The target was a STAS domain-containing protein from Desulfovibrionaceae, possibly just one domain of it: MELTRLEQGGKPIYAVAGKCTVEHAATLRQSLLKAVSEQNVLTLDVSGVEEADITFLQLLLATALTLEQNGGSLRRHGTISPAALAAARVSGFARTPKLANFFSDED

The starting binder was an antibody Fv: VH: QVQLVQSGAEVKKPGASVKVSCKASGYTDTSNNSHWVRQAPGQGLEWMGRIHFEDGETKYAPRLQDRVTMTRDTSTSTVYMELSSLRSEDTAVYYCARNVNIDKQYWGQGTTVTVSS VL: DVVMTQSPLSLPVTLGQPASISCKSSQSLLFAFFPDQLNWFQQRPGQSPRRLIYWADRRDSGVPDRFSGSGSGTDFTLKISRVEAEDVGVYYCMQSLEPPNTFGQGTRLEIK

Predicted complex (target, then binder):
Amino acid sequence: MELTRLEQGGKPIYAVAGKCTVEHAATLRQSLLKAVSEQNVLTLDVSGVEEADITFLQLLLATALTLEQNGGSLRRHGTISPAALAAARVSGFARTPKLANFFSDED
Amino acid sequence: QVQLVQSGAEVKKPGASVKVSCKASGYTDTSNNSHWVRQAPGQGLEWMGRIHFEDGETKYAPRLQDRVTMTRDTSTSTVYMELSSLRSEDTAVYYCARNVNIDKQYWGQGTTVTVSS
Amino acid sequence: DVVMTQSPLSLPVTLGQPASISCKSSQSLLFAFFPDQLNWFQQRPGQSPRRLIYWADRRDSGVPDRFSGSGSGTDFTLKISRVEAEDVGVYYCMQSLEPPNTFGQGTRLEIK
């Protein structure tokens, strides 16, 4: 699992790649906390997520809630990988108000 | 550097209203919360509420929610706090605060509001 | 409302020595899988408040590293490793988990 800050059009995009499962949750959590501290509007690219389980969705929800408390938001850039989408469907988290827009087809 | 500059001191009579402004300079991001906090003479800090600068959504402290209104003007990077039906216990210094990022918070210089008969 | 209780309320400290301030909340401030929603503020005499710590143990940008926060759940501590003259003032904890945000009573730090 890697989280990488990229610049695109003068705005940072944070790309998540690899295995976003419970075994890597502590590392992903630390990386997300750093990203949240740097941006009030955090844009994630999740197209490179190869594996995901419910901990990935729990961390996304926590990230969205934290940003919202500080007046920001969580946004998605690009497509959702099949693994991330499957985890979102199984968990039901994609339908929560805080993540509905993140998993929608509208950017 | 980011600065929050508040409007000047006000003296008001009971029953009047006061509107305090807080303008940010050196920063134009709209995705932030601005908070209002007051401090009565010799006392601690009391959170009054916050306004989300981009969409104008507010959350107020319940004991003030029937008397406080917060608004913003995105074109001037300014937030406002209006407190109505003033009482002597509303005498305080009123502060605005704004987060640039989660790790950096700025405070205005404070606005003294005195309510006296 | 979440009640925040600080101790001590008055803290005389010898210059160069450590200082410690306790803050207890009436309910857990842990936020999902993310850090506790506990903040520490400093107010120097005649000045606006300044945030020192967010998320219980993270320093705001530009805050000296002699300030540190610790604790989780309901019990939190602010420490100053070596008190300097400029540290005189009142220190407040504040929870930002449940509106209304609420402050502790304040701890006055003085050099003795």

The site covered two helical stretches of the target, roughly R29 to E38 and Q58 to N70, and the loop after each. The light chain laid F31, F34, P35 and W55 over a patch including target L33, V36, A62, L65 and T66. The heavy chain made more polar contacts, hydrogen bonding to target N40, Q69, N70 and G71.

Numbering runs sequentially along each chain rather than by an antibody scheme. All structures were computer models, and every binding effect was predicted from them, not measured. Each candidate was built on the best design so far, the parent sequence.

The first candidate combined heavy N33D and heavy N99E, and was predicted to lose heavily on affinity against the parent sequence. Heavy N33 had hydrogen bonded to the backbone of target Q69, and heavy N99 to target N70. The variant could not be placed reliably, so its contacts were unknown. Carboxylates cannot donate hydrogen bonds as amides do, which may have mattered, but the two substitutions could not be judged separately.

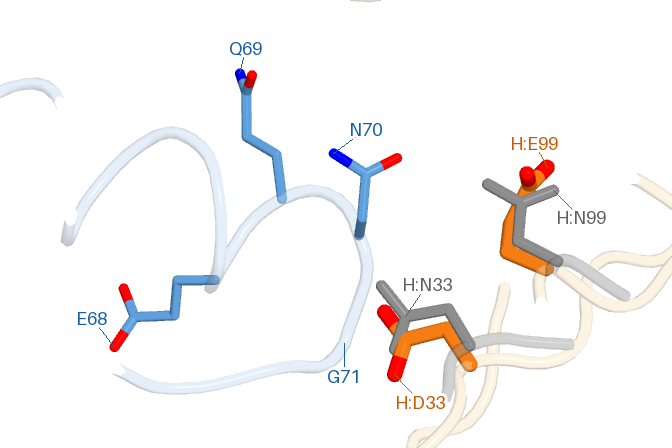
Heavy N33D and N99E laid onto the earlier pose near target E68 to G71, with old side chains gray, new ones orange and target residues blue. Dashes in these pictures mark polar contacts in a single prediction; the text goes by what most predictions agree on, which may be fewer bonds.

With heavy N99S and light F33Y, predicted binding held. The shorter serine lost the hydrogen bond to target N70. The tyrosine kept the backbone bond to target R29 and the packing on Q58, and added a hydrogen bond to Q58. The effects may have cancelled, or both may have been small. Neither substitution was kept.

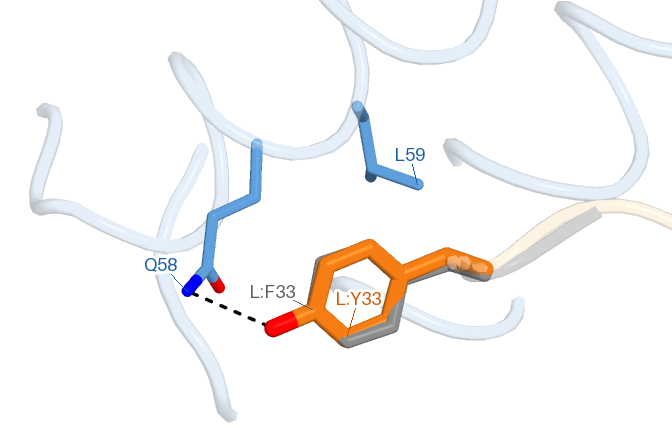
Light F33Y beside target Q58 and L59.

With heavy N33F in place, the binder was predicted to far outperform the parent sequence. This CDR-H1 position gave up its hydrogen bond to target Q69 and instead rested a ring against Q69, N70 and G71. Elsewhere, light W55 reached target S37, while heavy N32 lost its backbone bond to target G71 and light F34 left target T63. Broad aromatic packing over the helix end was apparently worth more than the lost bonds. This became the parent sequence.

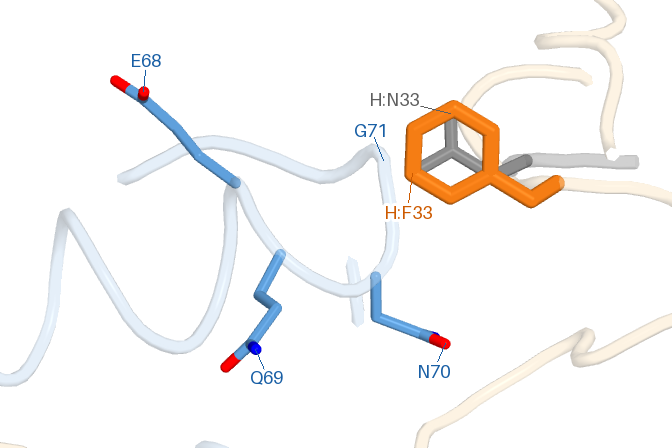
Heavy N33F with target E68, Q69, N70 and G71.

After heavy V100L and light F33Y, modelled binding moved neither up nor down. Leucine, like valine, only grazed target N40. The tyrosine again hydrogen bonded to target Q58 and now touched A62 too, but the added contacts brought no evident benefit, and the parent sequence stayed.

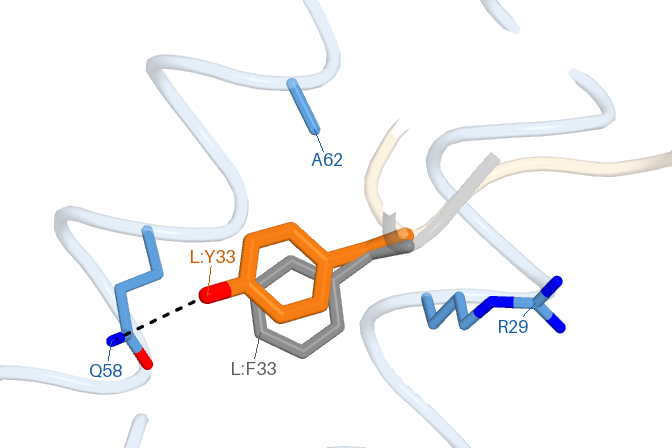
Light F33Y among target R29, Q58 and A62.

The candidate carrying heavy N32D and light F33V tied with the parent sequence on predicted affinity. Aspartate stayed as loosely engaged with target N40, N70 and G71 as asparagine had been. Valine gave up the packing on target Q58 but kept the backbone bond to R29, suggesting that the ring at light position 33 was dispensable. The pair was dropped.

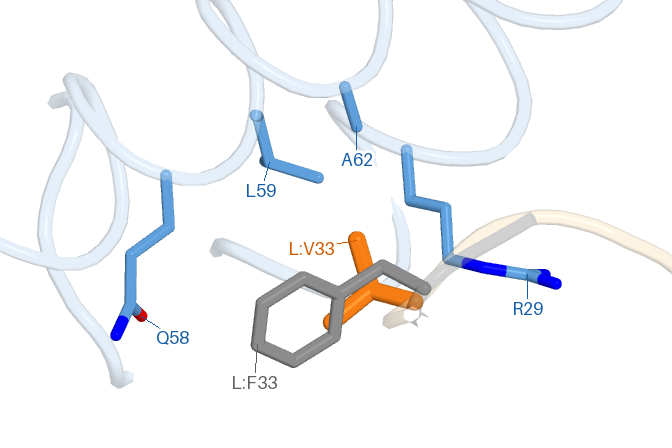
Light F33V near target R29, Q58, L59 and A62.

Computed binding with heavy D103G stayed level. In CDR-H3, the aspartate had packed against target S37 and E38, close to the like charge of E38. Glycine removed both packing and repulsion, possibly an even trade, and preserved the backbone bond to target S37. Neighbouring heavy N101 and I102 shifted their contacts. The substitution was not kept.

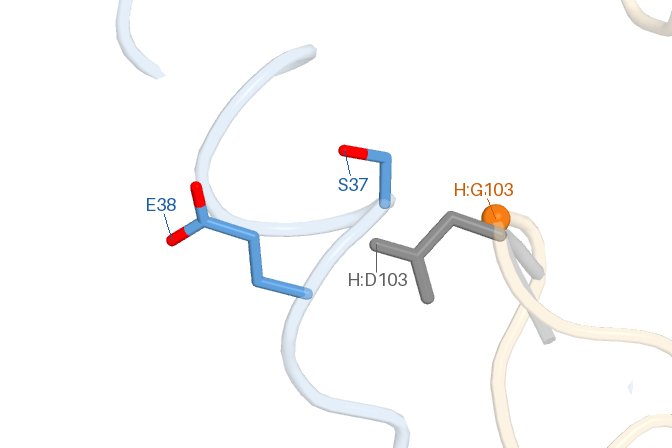
Heavy D103G next to target S37 and E38.

With heavy S31R in place, the binder matched the parent sequence in the prediction. The hydrogen bond to target N40 came from the backbone, so it survived the swap. Arginine also reached target V41, without enough effect to be carried forward.

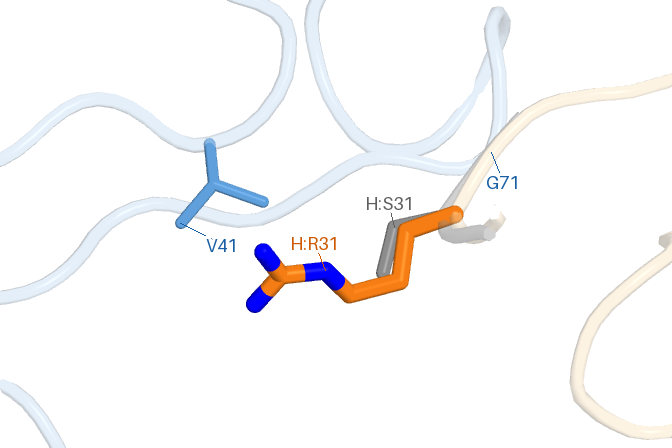
Heavy S31R with target V41 and G71.

Per the model, binding after light R58L did not shift. The CDR-L2 arginine had hydrogen bonded to target Q30, whereas leucine made no lasting contact. That bond probably contributed little, as is common where water competes for polar groups. Arginine remained in the parent sequence.

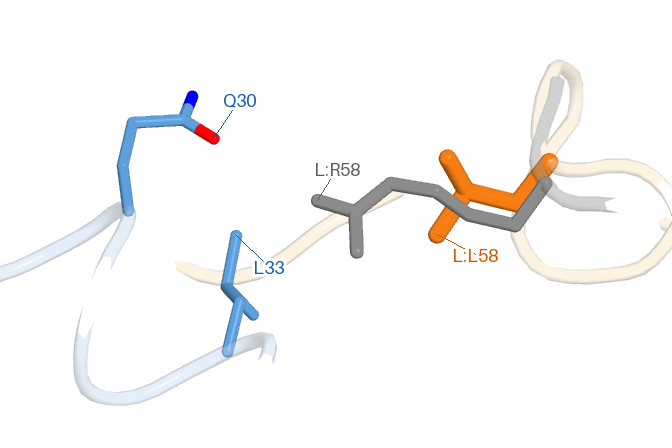
Light R58L near target Q30 and L33.

Against the parent sequence, the heavy N32P candidate lost on predicted affinity. Asparagine had only brushed the target, while proline packed against target N40. However, adjacent heavy S31 lost its backbone hydrogen bond to that same residue. Since aspartate had been tolerated here, the likely problem was proline's restriction of the CDR-H1 backbone. It was discarded.

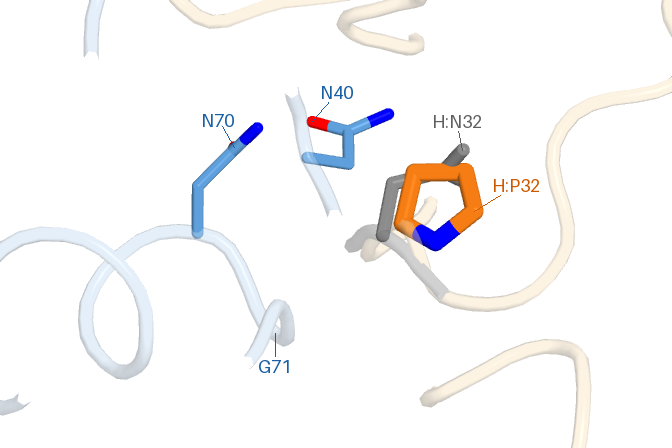
Heavy N32P beside target N40, N70 and G71.

Predicted binding with heavy F33K and light W55S worsened sharply. The phenylalanine had covered target Q69 to G71, and the tryptophan had lain across target L33, V36, S37 and T66. No dependable binding arrangement emerged for the variant. Stripping an aromatic contact from each chain plausibly cost too much packing, though the share of each was unknown. Both rings stayed in the parent sequence.

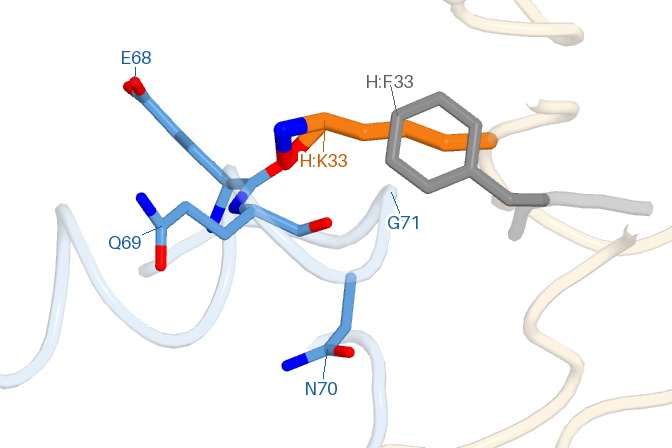
Heavy F33K with target E68 to G71.

With heavy K104R in place, the binder was computed to equal the parent sequence. Neither side chain held a steady contact with the target, so exchanging one positive residue for another presumably had little to act on. Lysine was retained.

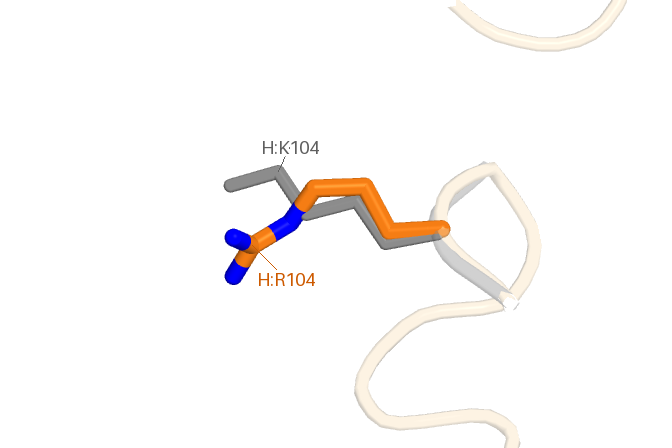
Heavy K104R, with no target residue close enough to draw.

After heavy I102N, modelled binding neither rose nor fell. Isoleucine had packed against target V36, S37 and N70 and made a backbone bond with S37. Asparagine kept the S37 packing and hydrogen bonded to the backbone of target V36, while heavy N99 picked up packing on target N70. These gains may have offset the losses, and isoleucine stayed.

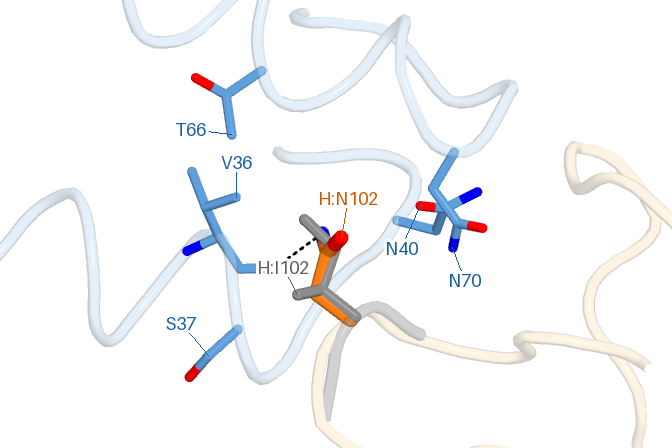
Heavy I102N among target V36, S37, N40, T66 and N70.

The heavy N101A candidate drew level with the parent sequence on predicted affinity. Asparagine had hydrogen bonded to the backbones of target E38 and N40, while alanine merely skimmed that region. Light F33 and F34 gained some packing, but the contacts did not clearly explain why the loss came free. Alanine was not adopted.

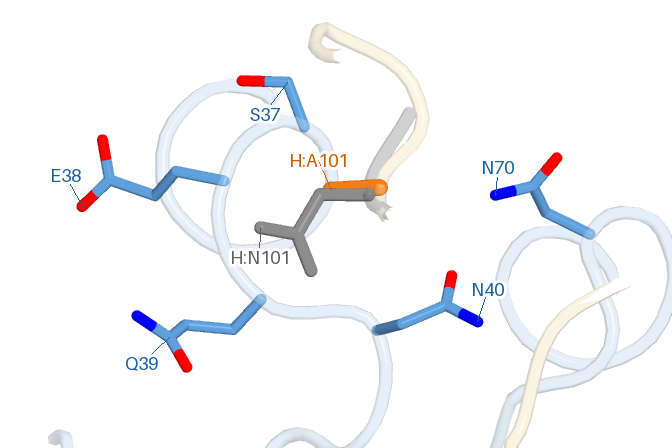
Heavy N101A near target S37 to N40 and N70.

Predicted binding with light P35M improved. Proline had touched target L33, whereas methionine spanned L33 and T66, bridging the two helices. The rest of CDR-L1 adjusted: light A32 met target A62, light F34 gained packing and a backbone bond to target R29, and light F33 left target Q58. Both the longer hydrophobic side chain and a freer backbone could have helped. This became the parent sequence.

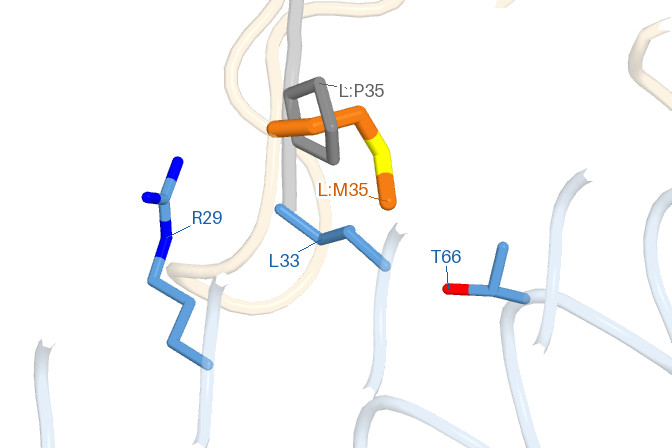
Light P35M with target R29, L33 and T66.

With light A32E and light Q37N in place, the binder was predicted to outperform the parent sequence. Glutamate kept alanine's contact with target A62 and extended to L65, probably using its methylene groups, as no salt bridge appeared. The shorter asparagine lost the hydrogen bond to target Q69. Light F34 also gained target L32, while light F31 lost target T66. Better packing was a plausible cause, but neither substitution was tested alone. Both were carried forward.

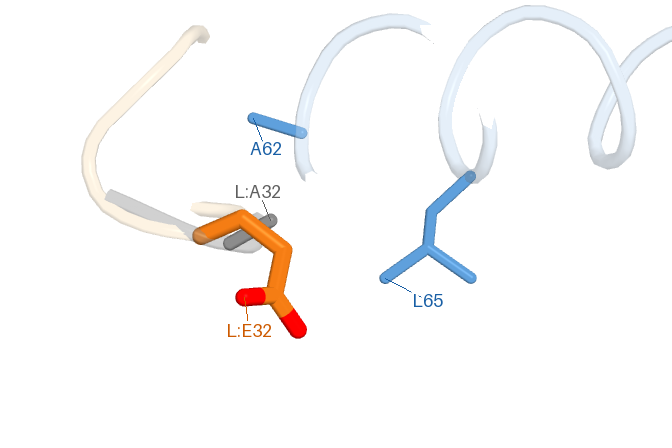
Light A32E beside target A62 and L65.

Per the model, binding after heavy N32H was essentially unmoved. Histidine made only glancing contact with target N40, N70 and G71, as asparagine and aspartate had, consistent with a position where the backbone mattered more than the side chain. It was not kept.

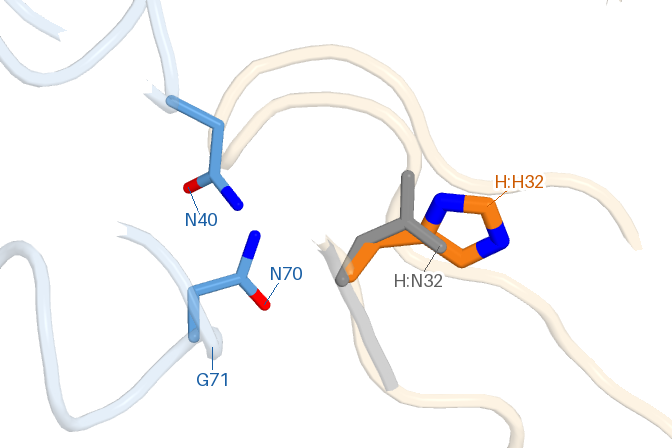
Heavy N32H near target N40, N70 and G71.

The best design overall carried heavy N33F with light A32E, P35M and Q37N, had a confidently modelled interface, and was predicted to bind far better than the start: VH: QVQLVQSGAEVKKPGASVKVSCKASGYTDTSNFSHWVRQAPGQGLEWMGRIHFEDGETKYAPRLQDRVTMTRDTSTSTVYMELSSLRSEDTAVYYCARNVNIDKQYWGQGTTVTVSS VL: DVVMTQSPLSLPVTLGQPASISCKSSQSLLFEFFMDNLNWFQQRPGQSPRRLIYWADRRDSGVPDRFSGSGSGTDFTLKISRVEAEDVGVYYCMQSLEPPNTFGQGTRLEIK

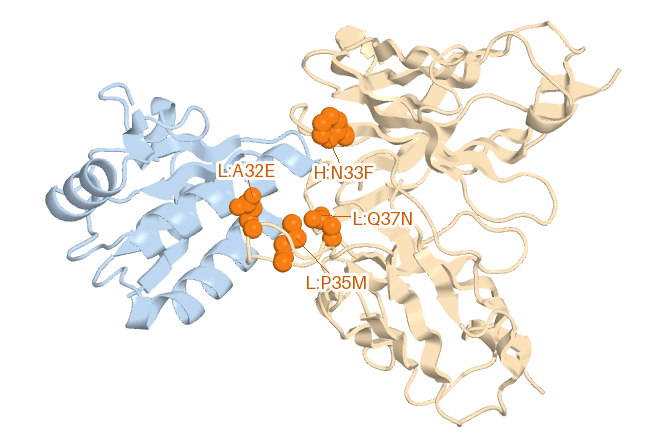
The final complex, with the target pale blue, the binder pale orange and side chains that differ from the start as orange spheres.

For this target, the predictions favored large nonpolar side chains in two places. One was heavy position 33, where phenylalanine over target Q69 to G71 gave the largest gain. The other was the helical face around target L33, V36, A62 and T66, covered by aromatic light F34 and W55 and a flexible methionine at light position 35. Light F31 and E32 extended that cover to target L65, with E32 supported only in combination with light N37. Backbone hydrogen bonds from heavy S31, I102 and D103 to target N40 and S37 accompanied this packing.

Predicted binding tolerated the side chains tried at heavy 31 and 100 to 104 and at light 33 and 58, so an extra contact there was a poor guide to improvement. The predictions argued against proline at heavy 32, against paired acids at heavy 33 and 99, and against replacing the rings at heavy 33 and light 55 together with charged or small polar residues.